# Nanobody mutations against a putative acetyltransferase from Alphaproteobacteria

Target sequence: MSAQALPAPALRPFLPADVPELAGIFRESIAELTGEDYSEAQQEAWMMLADDEQAFGAMLAGMLTIVATIGGMPVGFAALKGADHIDMIYVHPEFARRGVGSALCDALEKLAGARAAKRLTTDASDTARPFFERRGYLAQHRNTVMRGEEWLGSTRMEKALPAAGEGPAS

Starting nanobody, numbered sequentially: QVQLVESGGGLVQAGGSLRLSCAASGFTFDDYFIAWFRRAPGKEREFVAAIIIREGFTFYTDSVKGRFTISRDHAKNTVSLQMNSLRPEDTAVYYCATRIIGEFKLYWGQGTRVTVSA

Co-folded model of the target and the binder:
């Protein structure tokens, strides 16, 4: 392992000024990380969600969206829809496998728990499914979603959250 | 109209403490977050701390973790930043900011100056 420690990501709420950088992270994550699981046409259709940055920003603004930063620079983001659904989680490819996704997911799990959620769900891409499996999410069923003229497969996954004050009796 | 008014800045020796306050009006206080940012001379604004109001969930940048505490008071519509163990590098103008859910606009206060002397 390299002897140099990398800074841990700091988290903060989403801000309107973030939209151009988050749209870039969204596109680059899809383009660079999902090609083994999705065709080029599927990737392009998926990335189209960020083409209208005003609409993209409005979507993020309507959820509990958090941003991961290193040195103040956004390197990832995630959005909790309602109390119990991870709607988005994306990490810049250059920071993949450096704990950014875990930090974001940890925060969403804590936020969901604070909102009294008993479980947390997501519709994981084929690329993201191993990440969620390693975090204890269990596959429930497959879905397909239409993006433009393309169909993208995903898996509904869920994880039970610890109940507050429901520890073992001593 | 959305208004944020900071107070509590001042001059303090290293190792000292200050408590900043952000008074909020003109919006539903517990809809989202209030955050503190700071701008040191010649630098861009940087994130310091935030609180998601209804849930009480807090965020801190690494350099202030363990030294600063953000808290909220629903009855007074205020958010406070307790700053302990202050260092000269904490010298900056401190701003509070908020966003109303569903809006793109970020609302800023006027800022309060904090100077930490060696």
């Amino acid at each position: 392992m390299s002897a140099q420690a990398l800074p841990a990501p700091a988290l903060r709420p989403f801000l309107p000024a973030d939209v151009p950088e988050l749209a870039g992270i969204f596109r680059e994550s899809i383009a660079e990380l999902t090609g083994e699981d999705y065709s080029e046409a599927q990737q392009e259709a998926w990335m189209m969600l960020a083409d209208d940055e005003q609409a993209f920003g409005a979507m993020l603004a309507g959820m509990l969206t958090i941003v991961a930063t290193i040195g103040g620079m956004p390197v990832g983001f995630a959005a909790l829809k309602g109390a119990d659904h991870i709607d988005m989680i994306y990490v810049h490819p250059e920071f993949a496998r450096r704990g950014v996704g875990s930090a974001l997911c940890d925060a969403l799990e804590k936020l969901a728990g604070a909102r009294a959620a008993k479980r947390l769900t997501t519709d994981a891409s084929d690329t993201a499914r191993p990440f969620f499996e390693r975090r204890g999410y269990l596959a429930q069923h497959r879905n397909t979603v239409m993006r433009g003229e393309e169909w993208l497969g995903s898996t509904r996954m869920e994880k039970a959250l610890p109940a507050a004050g429901e520890g073992p009796a001593s | 109209q959305v208004q944020l008014v900071e107070s509590g800045g001042g001059l303090v020796q290293a190792g000292g403490s200050l408590r900043l306050s952000c008074a909020a009006s003109g919006f539903t206080f517990d809809d989202y977050f209030i955050a503190w940012f700071r701008r040191a001379p010649g630098k861009e604004r940087e994130f310091v701390a935030a609180i998601i109001i209804r849930e009480g969930f807090t965020f801190y940048t690494d350099s202030v973790k363990g030294r600063f505490t953000i808290s909220r008071d629903h009855a007074k519509n205020t958010v406070s930043l307790q700053m302990n163990s202050l260092r000269p590098e904490d010298t900056a103008v401190y701003y509070c900011a908020t966003r109303i859910i569903g809006e793109f606009k970020l609302y800023w206060g006027q800022g309060t100056r904090v100077t930490v002397s060696a």

Every structure and effect on binding described here was predicted by computation, not measured.

## Candidate 1

The nanobody received F33→V, F59→V and R99→Y. On the target, its F33 had touched P13; its F59, L11–P13 and I66; and its R99, F14, P16 and A61. The combination was computed to be highly unfavorable, and the starting design remained the current lead. No reliable binding geometry emerged, so contacts could not explain the loss.

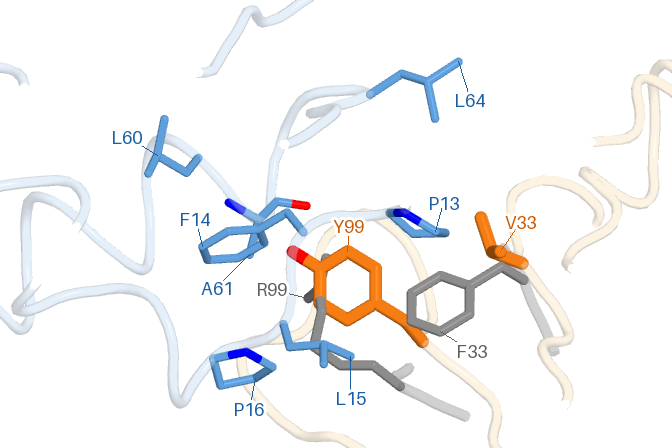
R99→Y and F33→V near target P13, F14, P16 and A61, with old side chains gray, new ones orange and target residues blue. In every panel, a dashed line is a polar contact in that particular model; a bond that most other predictions lack is treated as absent in the text.

## Candidate 2

A50→M, E55→L and K105→H came together. Nanobody A50 had rested on target P13, E55 had touched target A114 and salt-bridged R115, and K105 had grazed target P16. This was a far poorer predicted binder. The methionine added target L15, and the leucine met target L111 and A114, but the salt bridge vanished, a plausible part of the cost.

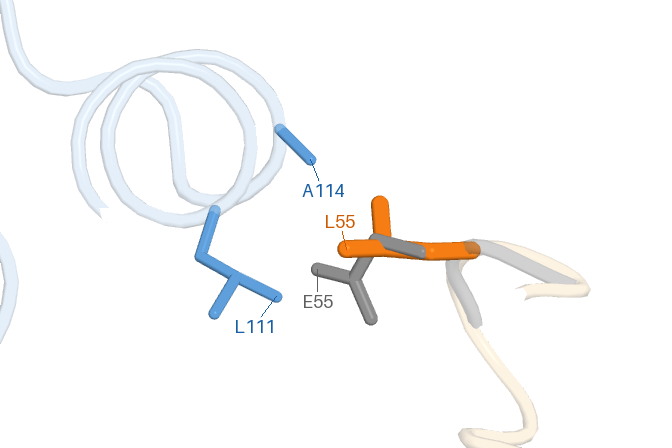
E55→L beside target L111 and A114, with the old binder overlaid on the new pose.

## Candidate 3

Y32→I, R99→I and L106→Y replaced residues that had touched, respectively, target L64; F14, P16 and A61; and L15 and P16. The set was expected to reduce affinity. Nanobody Y106 kept both partners, I32 had no stable contact, and I99 retained only target P16. Isoleucine may substitute poorly for arginine's long, flexible, polar-tipped chain.

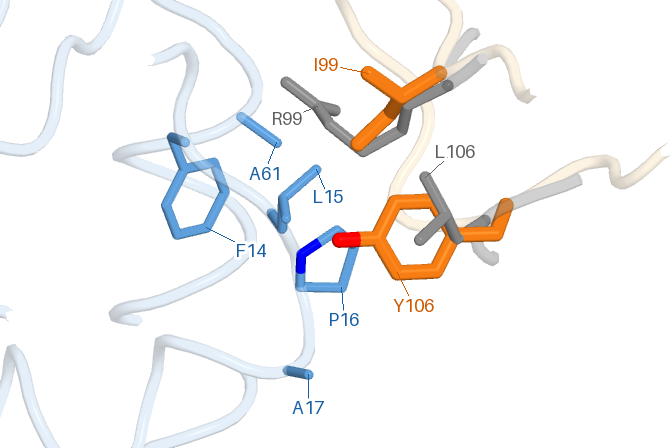
R99→I and L106→Y near target F14, L15, P16 and A61.

## Candidate 4

The mutations were Y32→F, I52→F and T58→L. Nanobody Y32 had touched target L64, I52 had only brushed target L64 and L111, and T58 had no consistent partner. The result was a better predicted binder and became the current lead. In CDR2, F52 lay against target P13, L64, I66 and L111, while the other two positions gained nothing. Filling this hydrophobic patch was the likeliest benefit, although the mutation was not tested alone.

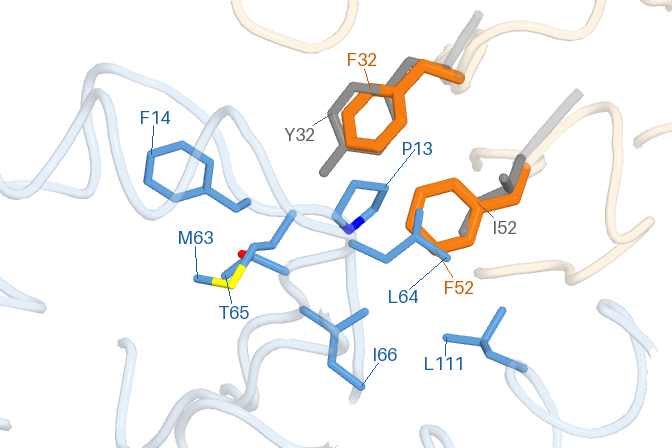
I52→F and Y32→F among target P13, L64, I66 and L111.

## Candidate 5

F52→Y added a hydroxyl to the ring contacting target P13, L64, I66 and L111. The mutation was computed to be unfavorable. Tyrosine preserved those contacts and hydrogen-bonded to the backbone of target T65. That bond probably did not repay the cost of fitting a polar group into nonpolar surroundings.

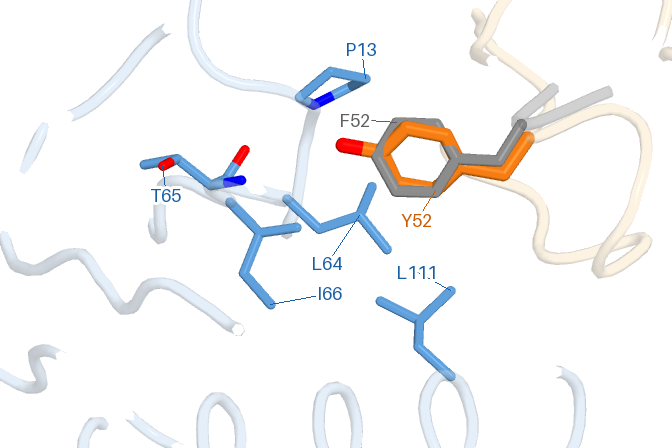
F52→Y with target P13, L64, T65, I66 and L111.

## Candidate 6

This candidate combined F33→A, F52→W and L106→Y. The old residues had covered target P13, the hydrophobic patch around target I66, and target L15 and P16, respectively. Affinity was expected to fall sharply. Nanobody W52 and Y106 kept their partners, the latter adding a hydrogen bond to the target F14 backbone. However, nanobody A33 scarcely reached target P13, and nanobody F59 lost target P13 and I66, suggesting looser packing around the proline.

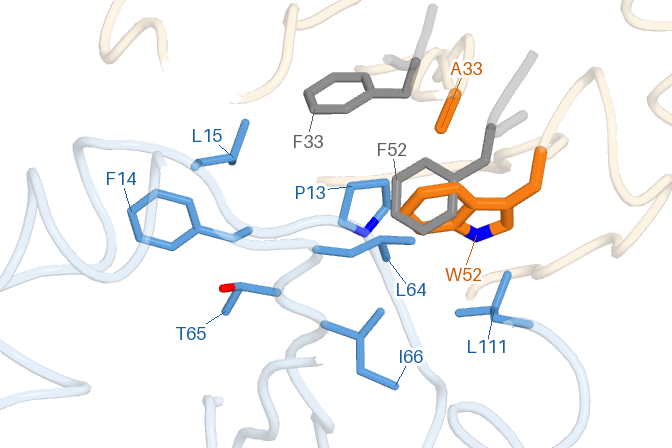
F52→W and F33→A near target P13, L64, I66 and L111.

## Candidate 7

Next came F32→Y, E55→W and F59→M. Nanobody F32 had touched target L64; E55, target L111, A114 and R115; and F59, target L11–P13 and I66. The candidate was a poorer predicted binder than the current lead. Methionine preserved its position's contacts, but tyrosine held none steadily, and nanobody F52 lost target I66. Tryptophan met target L64, A114 and R115 without a salt bridge, whose loss may have contributed.

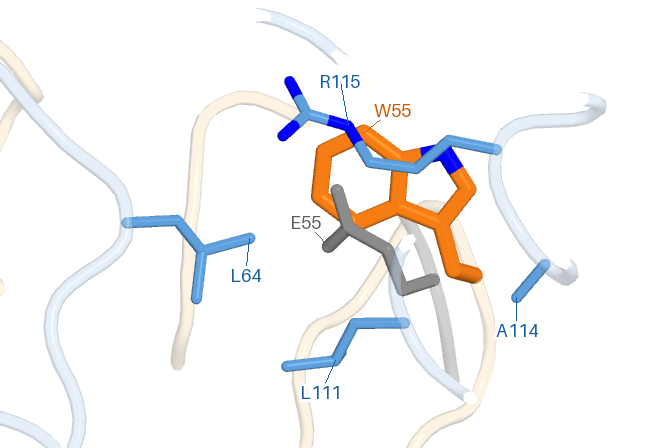
E55→W beside target L64, L111, A114 and R115.

## Candidate 8

F32→W accompanied two CDR3 mutations, E103→V and F104→T. Nanobody F32 had contacted target L64, E103 had skimmed target A61, and F104 had spanned target F14, P16, V19 and G57. Together they were computed to be unfavorable. The first two positions kept their contacts, whereas threonine reached only target A58, probably being too small and polar to replace the ring.

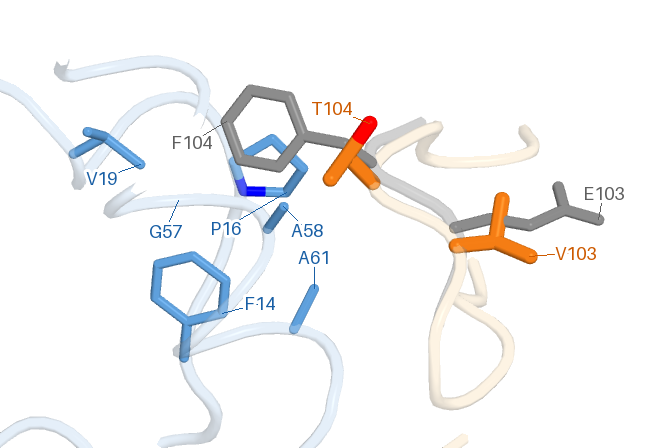
F104→T and E103→V near target F14, P16, V19, G57, A58 and A61.

## Candidate 9

F32→I, F57→V and F104→L exchanged three rings for aliphatic side chains. The rings had touched, respectively, target L64; A107, K110 and L111; and F14, P16, V19 and G57. The set was expected to enhance affinity, and all three entered the current lead. Isoleucine made no lasting contact, valine kept target K110 and L111, and leucine traded target V19 for A61. These contacts did not explain the gain.

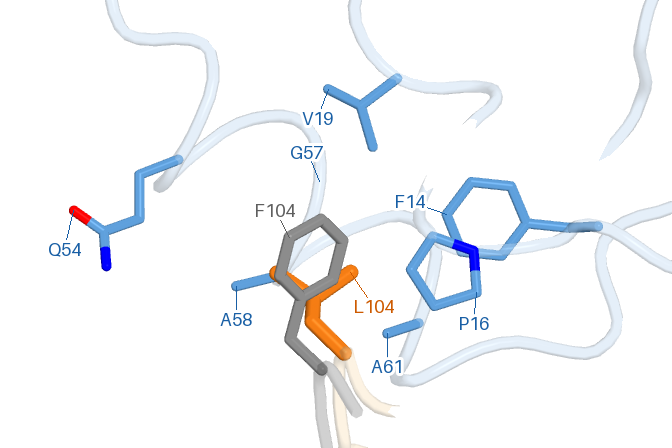
F104→L among target F14, P16, V19, G57 and A61.

## Candidate 10

Before R54→G, V57→W and R99→Y, nanobody R54 had sat near the like-charged target R115, and V57 against target K110 and L111. Nanobody R99 had touched target F14, P16 and A61, hydrogen-bonding to the A61 backbone. The mutant was a much poorer predicted binder. Glycine had no stable partner, tryptophan met target A107 and L111, and tyrosine kept the packing without the hydrogen bond. That loss may have mattered, as may the separation of nanobody F52 from target P13 and I66.

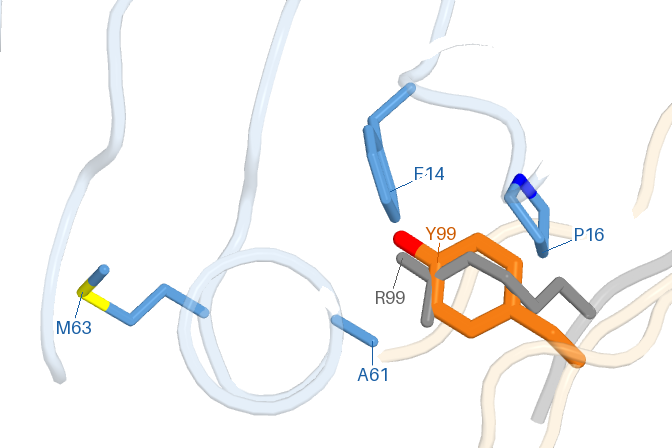
R99→Y with target F14, P16, A61 and M63.

## Candidate 11

E55→D shortened the salt-bridge partner of target R115, while R99→L and G102→E replaced two residues hydrogen-bonded to the target A61 backbone. The computed effect was strongly unfavorable. Aspartate preserved the bridge, but leucine touched only target P16 and both hydrogen bonds disappeared. Nanobody I101 and L104 also lost contacts, suggesting that CDR3 had loosened.

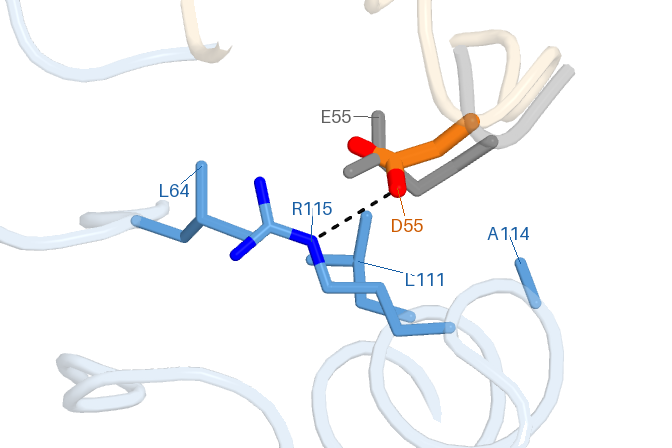
E55→D beside target L111, A114 and R115.

## Candidate 12

V57→W, R99→F and K105→W introduced three aromatics. The valine had touched target K110 and L111; the arginine, target F14, P16 and A61; and the lysine, marginally, target P16. They were expected to reduce affinity greatly. The nanobody could not be placed with confidence, leaving the cause open, though phenylalanine cannot supply arginine's side-chain hydrogen bond.

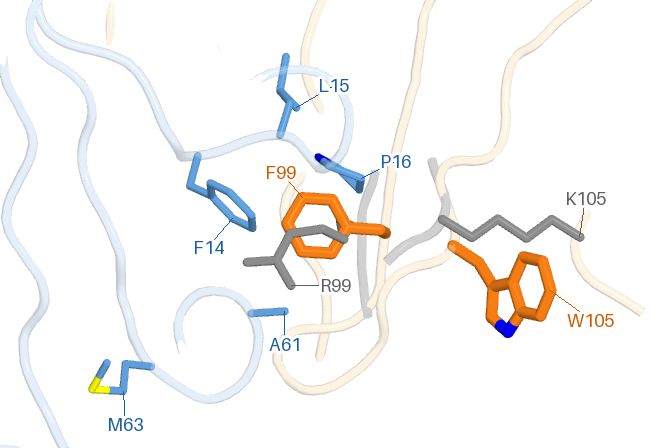
R99→F and K105→W near target F14, P16 and A61.

## Candidate 13

This candidate carried R54→Q, F59→Q and L104→P. Nanobody R54 had neighbored target R115, F59 had touched target L11, R12 and I66, and L104 had covered target F14, P16, G57 and A61. Predicted binding was far poorer, with no dependable complex to inspect. Lost hydrophobic packing or a proline-distorted CDR3 could have been responsible.

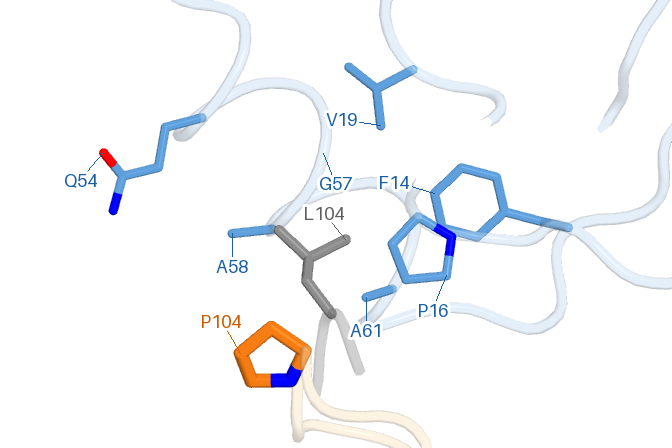
L104→P near target F14, P16, G57 and A61.

## Candidate 14

I101→S changed a CDR3 residue lying against target G62 and L64. It was computed to be roughly neutral and was not adopted. Serine only grazed target A61, implying that the isoleucine's contacts contributed little.

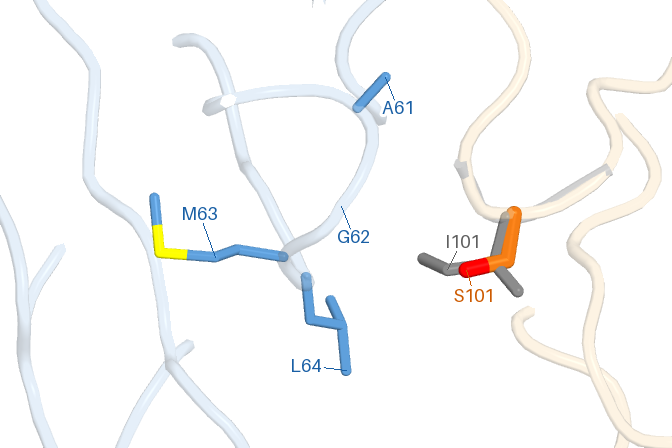
I101→S beside target A61, G62 and L64.

## Candidate 15

L104→F restored the original ring where leucine had touched target F14, P16, G57 and A61. The mutation was computed to be favorable and joined the current lead. Phenylalanine regained target V19 in place of A61, probably filling this nonpolar site more fully. Candidate 9's gain therefore likely came from F32→I, F57→V or both.

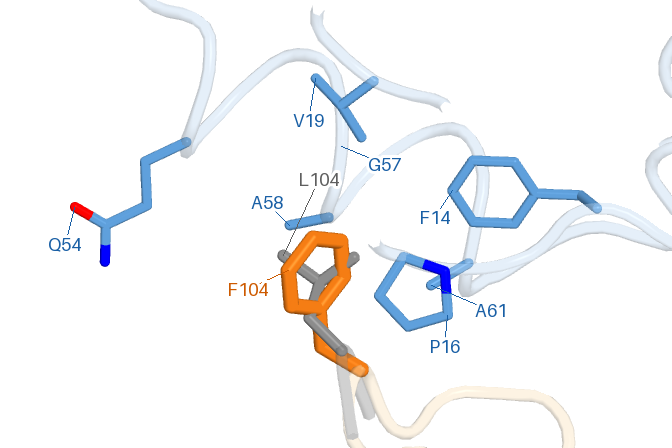
L104→F among target F14, P16, V19, G57 and A61.

## Candidate 16

F33→W enlarged the CDR1 ring resting on target P13 and L15. Expected affinity was essentially unchanged, and the current lead kept phenylalanine. Tryptophan touched the same residues, so its extra area apparently offered no net benefit.

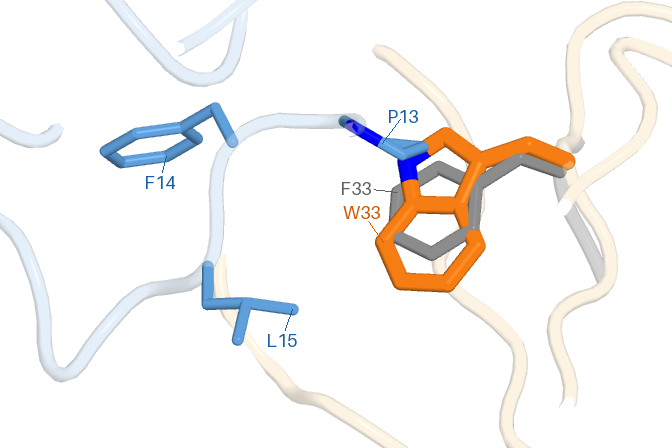
F33→W with target P13, F14 and L15.

## Candidate 17

E55→Y, F59→I and I101→W replaced residues contacting, respectively, target L111, A114 and R115; L11, R12, I66 and A107; and L64. The combination was expected to reduce affinity substantially. No trustworthy arrangement was obtained, so removal of the salt-bridging carboxylate was only one possible cause.

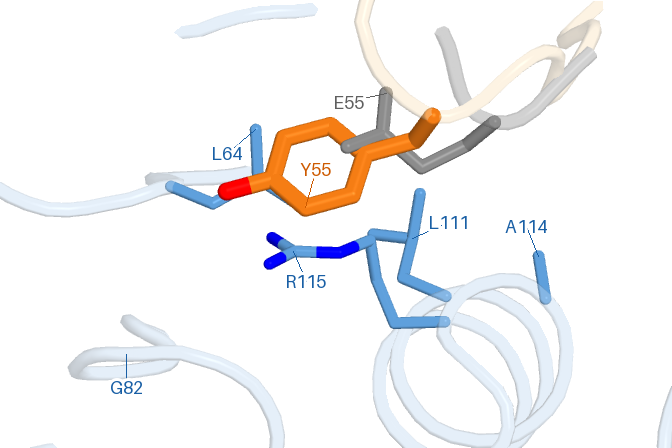
E55→Y near target L64, L111, A114 and R115.

## The final design and what the predictions favored

Candidate 15 was the best design and a far better predicted binder than the start, with a confidently modelled interface. It carried Y32→I, I52→F, F57→V and T58→L.

Final sequence: QVQLVESGGGLVQAGGSLRLSCAASGFTFDDIFIAWFRRAPGKEREFVAAIFIREGVLFYTDSVKGRFTISRDHAKNTVSLQMNSLRPEDTAVYYCATRIIGEFKLYWGQGTRVTVSA

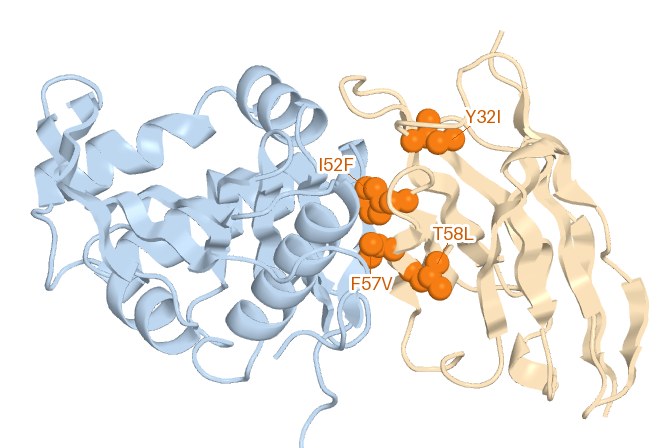
The final complex, with the target pale blue, the nanobody pale orange and side chains that differ from the start as orange spheres.

The predictions favored a largely hydrophobic nanobody surface with a few polar anchors. The clearest preferences were phenylalanine at position 52, against target P13, L64, I66 and L111, and at 104, against target F14, P16, V19 and G57. Nanobody F33, F37, F47, A50, F59 and L106 covered the target's L11–P16 stretch, and a small valine at 57 sufficed beside target K110 and L111. Position 33 tolerated tryptophan, and 101 tolerated serine.

The favored polar anchors were nanobody E55, paired with target R115, and nanobody R99 and G102, bonded to the target A61 backbone. Every candidate replacing one of these or F59 fared worse, though always with other mutations present. The predictions thus argued against trading those anchors for hydrophobic bulk, adding a hydroxyl at 52, or shrinking the rings at 104 and, less certainly, 33 and 59.